The binder covers a patch of strands, loops and a short helix on its target, an EfeO-type cupredoxin-like domain-containing protein from the Terrabacteria group.

Target: MTVTEHEWAIQLPSEIPSGAVTFSVKNDGAVEHNFVIQETEQRLDGIQPGQTKTLQATLQPGTYNIVCDIPGHSEAGMKATVTVK

Starting binder: EKKFKFESDKPEYLIYEKGNYILKIVAAPDKKRKPNYVTVPMGVYDKKTGKELGAAQFYGFPPQKYMTSKELSKKFNKYSKKSKYFGKYIKELQ

Modelled complex:
């Protein structure tokens, strides 16, 4: 599952299958970002420019809010909604 | 010169349109870094397509009532990274 982050967006599919998922989060930007699933509180921190980090999650069907919660980043656009089916 | 207002106690969203560009500026509290400190992410977008053309971020000192477009352009130039188009929209801001 590929996720790309850059200033100021998080790019991932809007819909994904339920169950076990591995997020491969690449920071394709110029500043540090993180990856937070607000509903489960699972997170990746310290993703430096050019770095890829992975997060393994098991997700039930529902709507999940993904953010970079570094101050100012979600407000600038580092947020996305994903529907798990 | 155009003036941009900044406040440190809650997120502020400033959107400016000039020529074919939209400048989105966010000022957000960063109290864990310092009291009354703000992080100021900025983005420039193509007005017709909505495509992100460039980005910058800087950290603010104590709250300022406003910042001129000239000062903001200088900070954007200083802190802009990986921007293929930042020169174009910086000219539009000046």

At the outset, the binder lies across the target's E7, W8 and A30 and reaches the stretch from P71 to A76. All structures and outcomes here are computed, and none has been measured at the bench.

The first design, G60V/K91E, changes a strand residue and a loop residue, neither in steady contact with the target. Would you keep it or drop it? Keep it; predicted binding improves, making this the running best. The new side chains also stay off the target, so the benefit is probably indirect, perhaps because valine suits a strand better than glycine. Binder A28 gains contact with target P71, while binder A55 loses target W8.

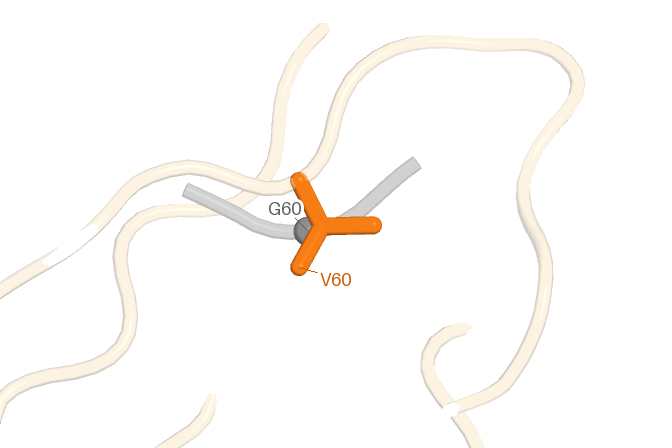
G60V, with no target residue near enough to draw; close-ups show old side chains in gray, new ones in orange and target residues in blue. Each close-up shows one of several predicted models, with close polar atoms joined by dashes; the discussion ignores those that don't recur across predictions.

A28G/D30S trims two binder residues that rest against target P71. Does it retain, exceed or fall short of the running best's binding? It falls far short in the prediction. No reliable pose emerges, possibly because the smaller side chains leave the proline ring poorly supported.

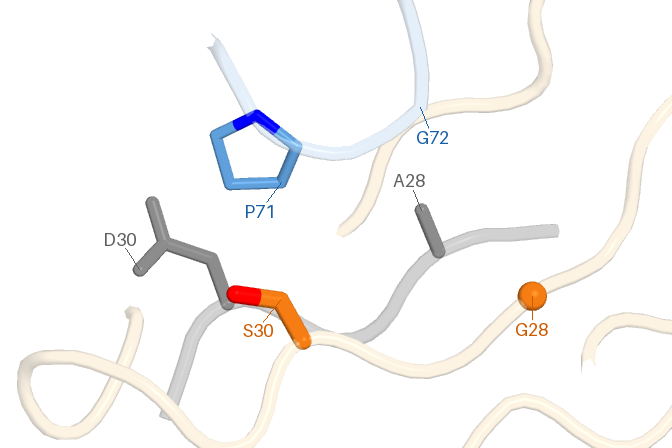
A28G/D30S laid onto the earlier pose, beside target P71 and G72.

E7Y/I25A alters two binder positions with no lasting target contact. Does the binder bind better with it? Yes, the prediction is better, and both swaps carry forward. Neither new residue engages the target, but binder F86 now meets target E7 and A30, while binder K24 loses a hydrogen bond to target E75's backbone. The binder may settle a little differently.

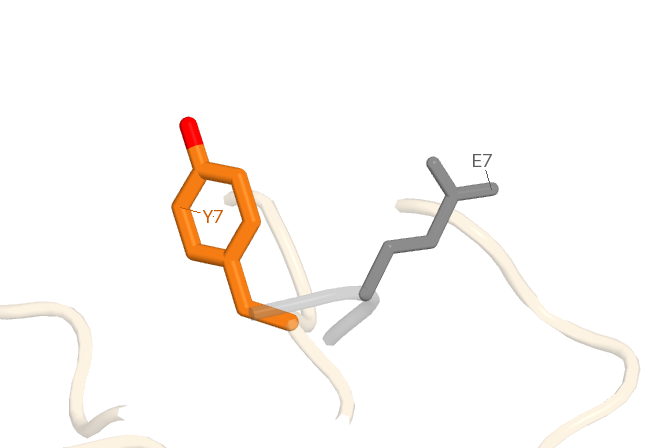
Binder swap E7Y, with no target residue in drawing range.

In Y13I/L23I, the binder's old tyrosine leans on target E75 and the leucine has no steady contact. Is this positive, negative or null for affinity? Positive, by prediction, so it becomes the running best. I13 still meets E75, suggesting that an aromatic ring is unnecessary there. Binder K24 recovers its hydrogen bond, and binder V26 and K81 reach target G72 and A30 respectively, though binder F86 leaves A30. Neither swap can claim the gain alone.

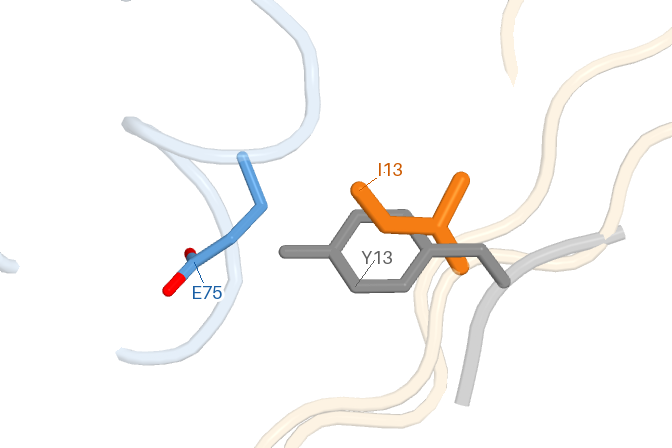
Y13I next to target E75.

P41R/F86V replaces the binder proline nestled against target W8, G72 and A76, and the phenylalanine touching target E7. Keep or drop? Drop it; predicted binding suffers badly. The binder finds no convincing placement. A long, charged arginine may fit poorly where a compact ring sat, although losing the phenylalanine could contribute.

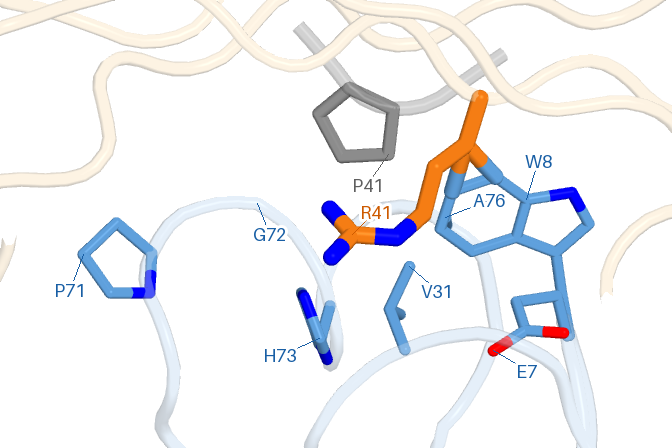
P41R among target residues including W8, G72 and A76.

K24E/A28D makes two binder positions acidic: the lysine that hydrogen-bonds to target E75's backbone and the alanine against target P71. Does it match, beat or trail the running best? It is predicted to trail by far, with no dependable pose. Glutamate cannot donate the lysine's hydrogen bond and may repel E75, while aspartate puts charge beside a nonpolar ring.

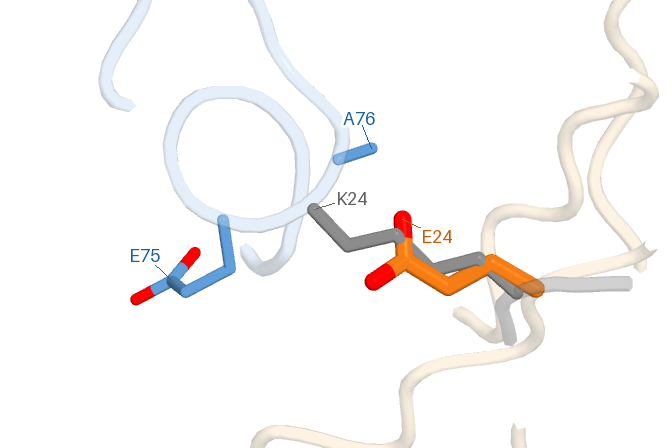
K24E laid onto the earlier pose, near target E75 and A76.

With D30Y/A56Y, tyrosines replace the binder's aspartate at target P71 and an alanine that just grazes target W8. Is binding better? No, it is computed to be much worse. The complex has no trustworthy arrangement, perhaps because of the added bulk or the lost aspartate.

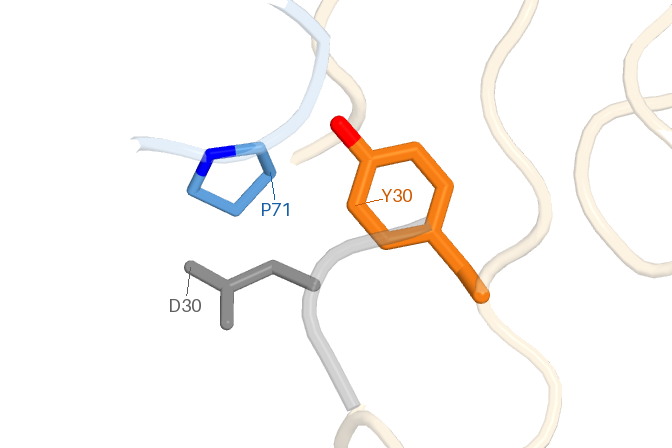
D30Y laid onto the earlier pose, beside target P71.

M42Y/F86G changes the binder methionine whose backbone hydrogen-bonds to target W8, along with the phenylalanine at target E7. How would you rate it for affinity? Strongly negative, the modelling says. Y42 keeps the bond, which needs no particular side chain, but G86 has no steady contact. Binder E52, K81 and Y85 also lose links to target H6, A30 and D28 respectively, so removing the phenylalanine may loosen that flank.

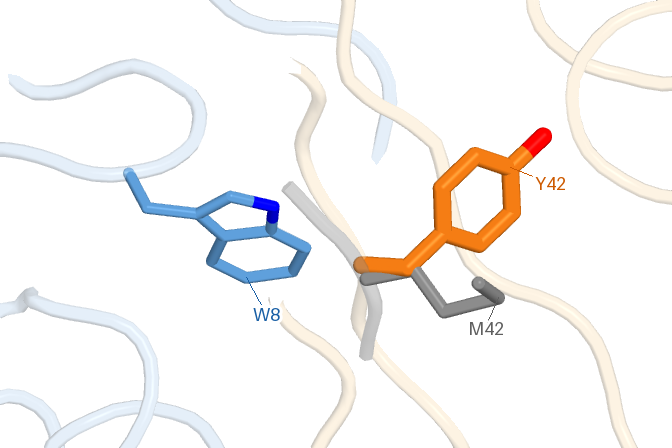
M42Y with target W8.

P11R/A56W swaps a binder proline lying against target E75 and the alanine at the fringe of target W8. Would you keep it? Drop it; expected binding declines. R11 adds a salt bridge to E75 and binder K24 reaches target A76, but W56 still only brushes W8. Binder K81 loses target A30, and binder K84 loses its salt bridge to target D28. These losses seem to outweigh the new charge pair.

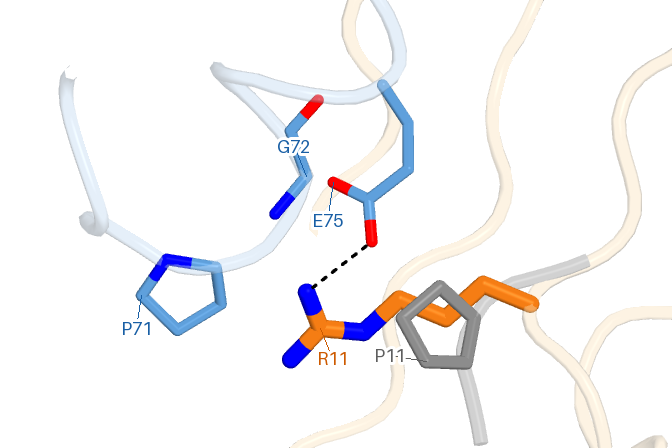
P11R near target P71, G72 and E75.

A55W/F86M replaces binder residues that both touch target E7, the alanine also meeting target W8. Where does it stand against the running best? Far short, in predicted binding. The pose moves: W55 lies against target H6, E7 and G29 but no longer W8, and M86 makes no steady contact. Binder K84 and Y85 lose contacts too. Tryptophan may be too large for the alanine's space.

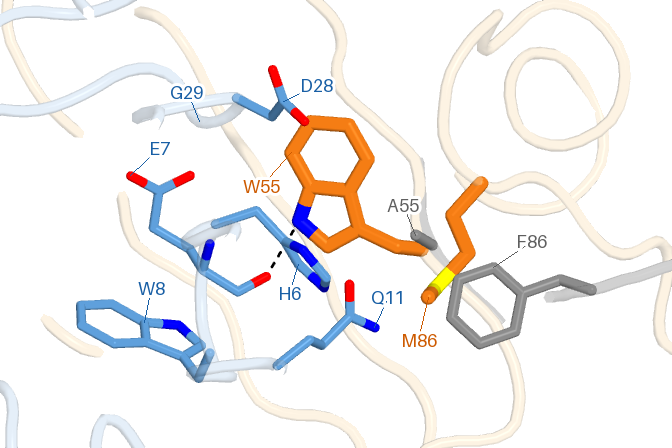
A55W/F86M with the old binder laid onto the new pose, near target residues including H6, E7, W8 and G29.

G43I/A56D changes two small binder residues that only skim target W8. Does the binder do better? No, predicted binding is far worse, and no credible pose forms. Isoleucine may crowd the tryptophan, or aspartate may bring charge into a sheltered spot.

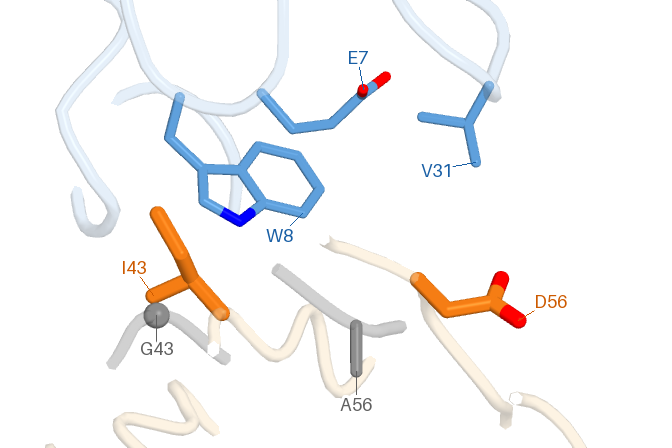
G43I/A56D beside target E7, W8 and V31.

P41D/Q57T alters the binder proline at target W8, G72 and A76, plus the glutamine that touches W8 and hydrogen-bonds to target H73. Positive, negative or null? Sharply negative for predicted affinity, with the placement left uncertain. Aspartate is probably a poor substitute for a nonpolar ring, and threonine may be too short to reach H73.

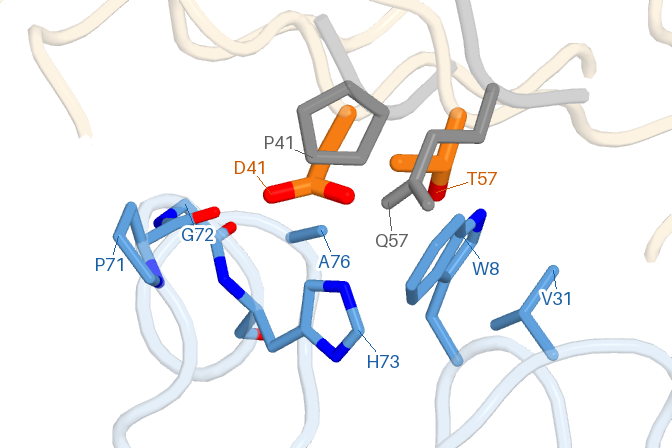
P41D/Q57T laid onto the earlier pose, among target residues including W8, G72, H73 and A76.

D30L changes only the binder's loop aspartate beside target P71. Keep this one or drop it? Drop it; modelled binding suffers greatly, and no reliable pose remains. Here a single swap is responsible. Since the serine and tyrosine designs also fare badly, the aspartate itself may matter, perhaps by shaping its loop.

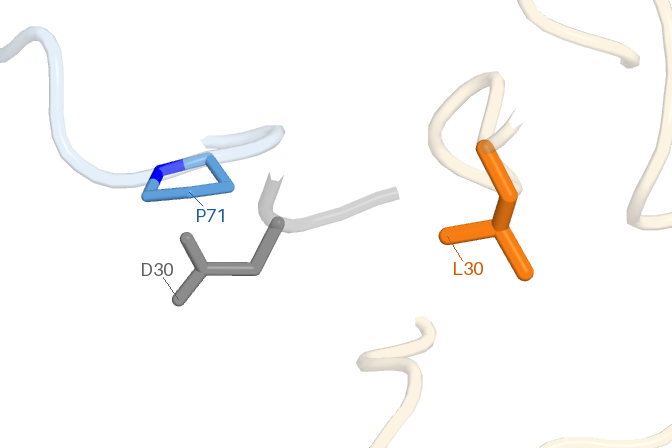
D30L laid onto the earlier pose, next to target P71.

A28W/E52W enlarges the binder alanine at target P71 and the glutamate that hydrogen-bonds to target H6 and W8's backbone. Does it retain, exceed or fall short of the running best's binding? It falls short, as computed. In a shifted pose, W28 still touches P71, while W52 bonds to target H6 and E7's backbone. New contacts form, but binder P11, K24 and V26 all lose theirs with target E75, suggesting that the bulk displaces the binder along the helix.

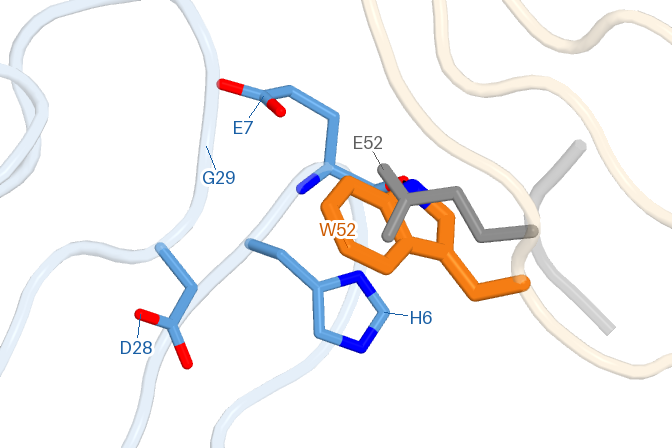
E52W with the old binder laid onto the new pose, near target H6, E7, D28 and G29.

F6L changes a binder loop residue with no steady target contact. Is binding better? Yes, it is predicted to be, and this becomes the running best. L6 stays off the target too, but binder K24 gains contact with target A76, possibly through a small adjustment within the binder.

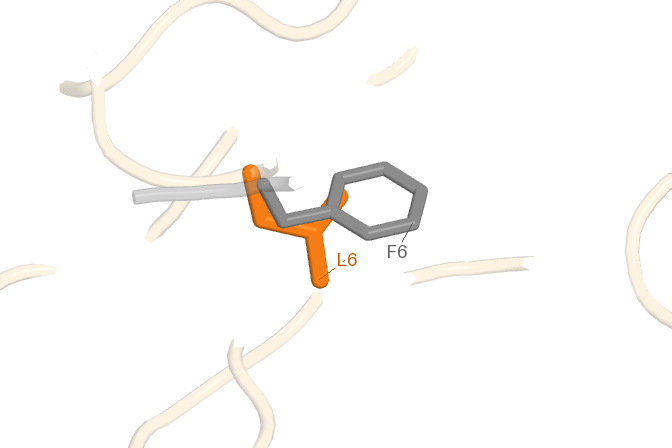
F6L, with no target residue close enough to draw.

T39L/P63K replaces a binder threonine that lightly brushes target P71 and a loop proline without steady contact. What is your rating for affinity? Heavily negative, by prediction. Neither new residue holds the target, the pose changes, and binder P41 and K81 lose target A76 and A30 respectively. Either swap might disturb the binder's shape.

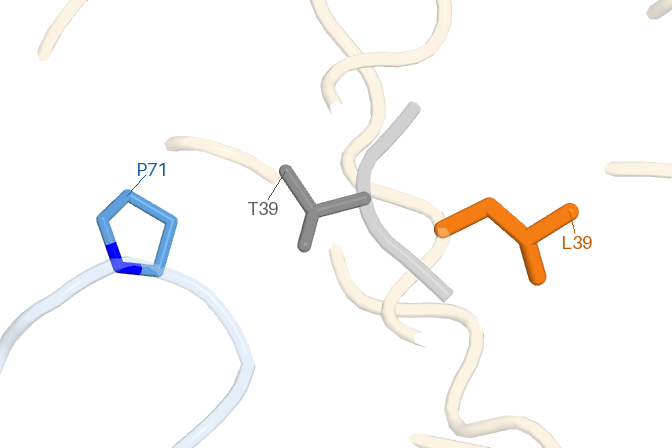
T39L near target P71.

P41Y/E52N changes the binder proline against target W8, G72 and A76, and the glutamate bonded to target H6. Would you keep it? Drop it; predicted binding falls steeply, leaving no convincing pose. Tyrosine may overfill the proline's niche, and the shorter asparagine may miss H6.

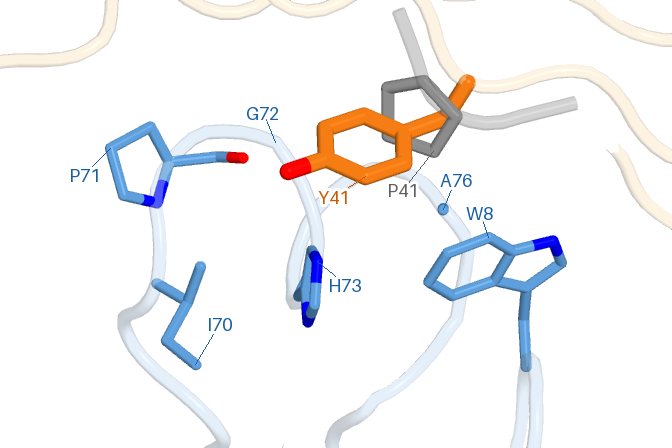
P41Y laid onto the earlier pose, among target residues including W8, G72 and A76.

Y89S shrinks a binder loop residue that has no lasting target contact. Does it equal, surpass or trail the running best? It trails in predicted binding. Serine makes no steady contact either, so the interface contacts leave this unexplained.

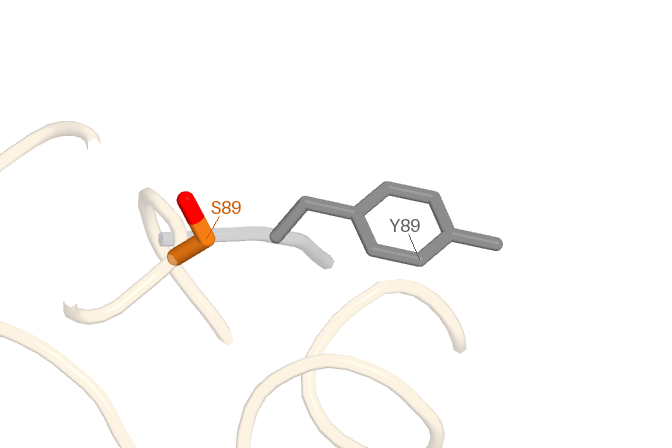
Y89S, with no target residue in drawing range.

The overall best is the F6L design, which carries F6L/E7Y/Y13I/L23I/I25A/G60V/K91E. It is predicted to bind far better than the start, with a confidently modelled interface.

Final binder: EKKFKLYSDKPEILIYEKGNYIIKAVAAPDKKRKPNYVTVPMGVYDKKTGKELGAAQFYVFPPQKYMTSKELSKKFNKYSKKSKYFGKYIEELQ

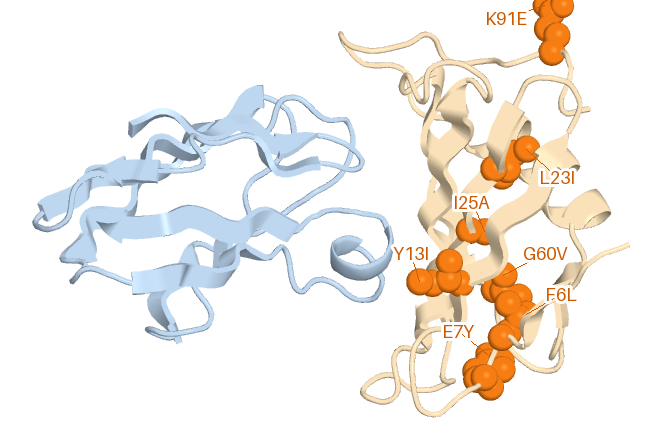
The whole final complex, with the target pale blue, the binder pale orange and side chains that differ from the start as orange spheres.

The predictions favor compact, nonpolar side chains over target W8 and the P71 to A76 stretch: binder P41 and A55 at W8, A28 at P71, and P11, I13 and V26 around E75. Hydrogen bonds complete the fit, from binder M42's backbone to W8, Q57 to H73, K24 to E75's backbone, E52 to H6 and Y85 to D28, while binder K81 covers target A30 and V31. The predictions also favor retaining binder D30, Y89 and probably F86, although none is among the final design's main contacts.

Avoid adding bulk or charge at binder positions 28, 41, 43, 55 and 56, bearing in mind that this evidence comes from paired swaps. The predicted gains come mostly from changes away from the target, which leave the close fit around W8 and the helix largely intact.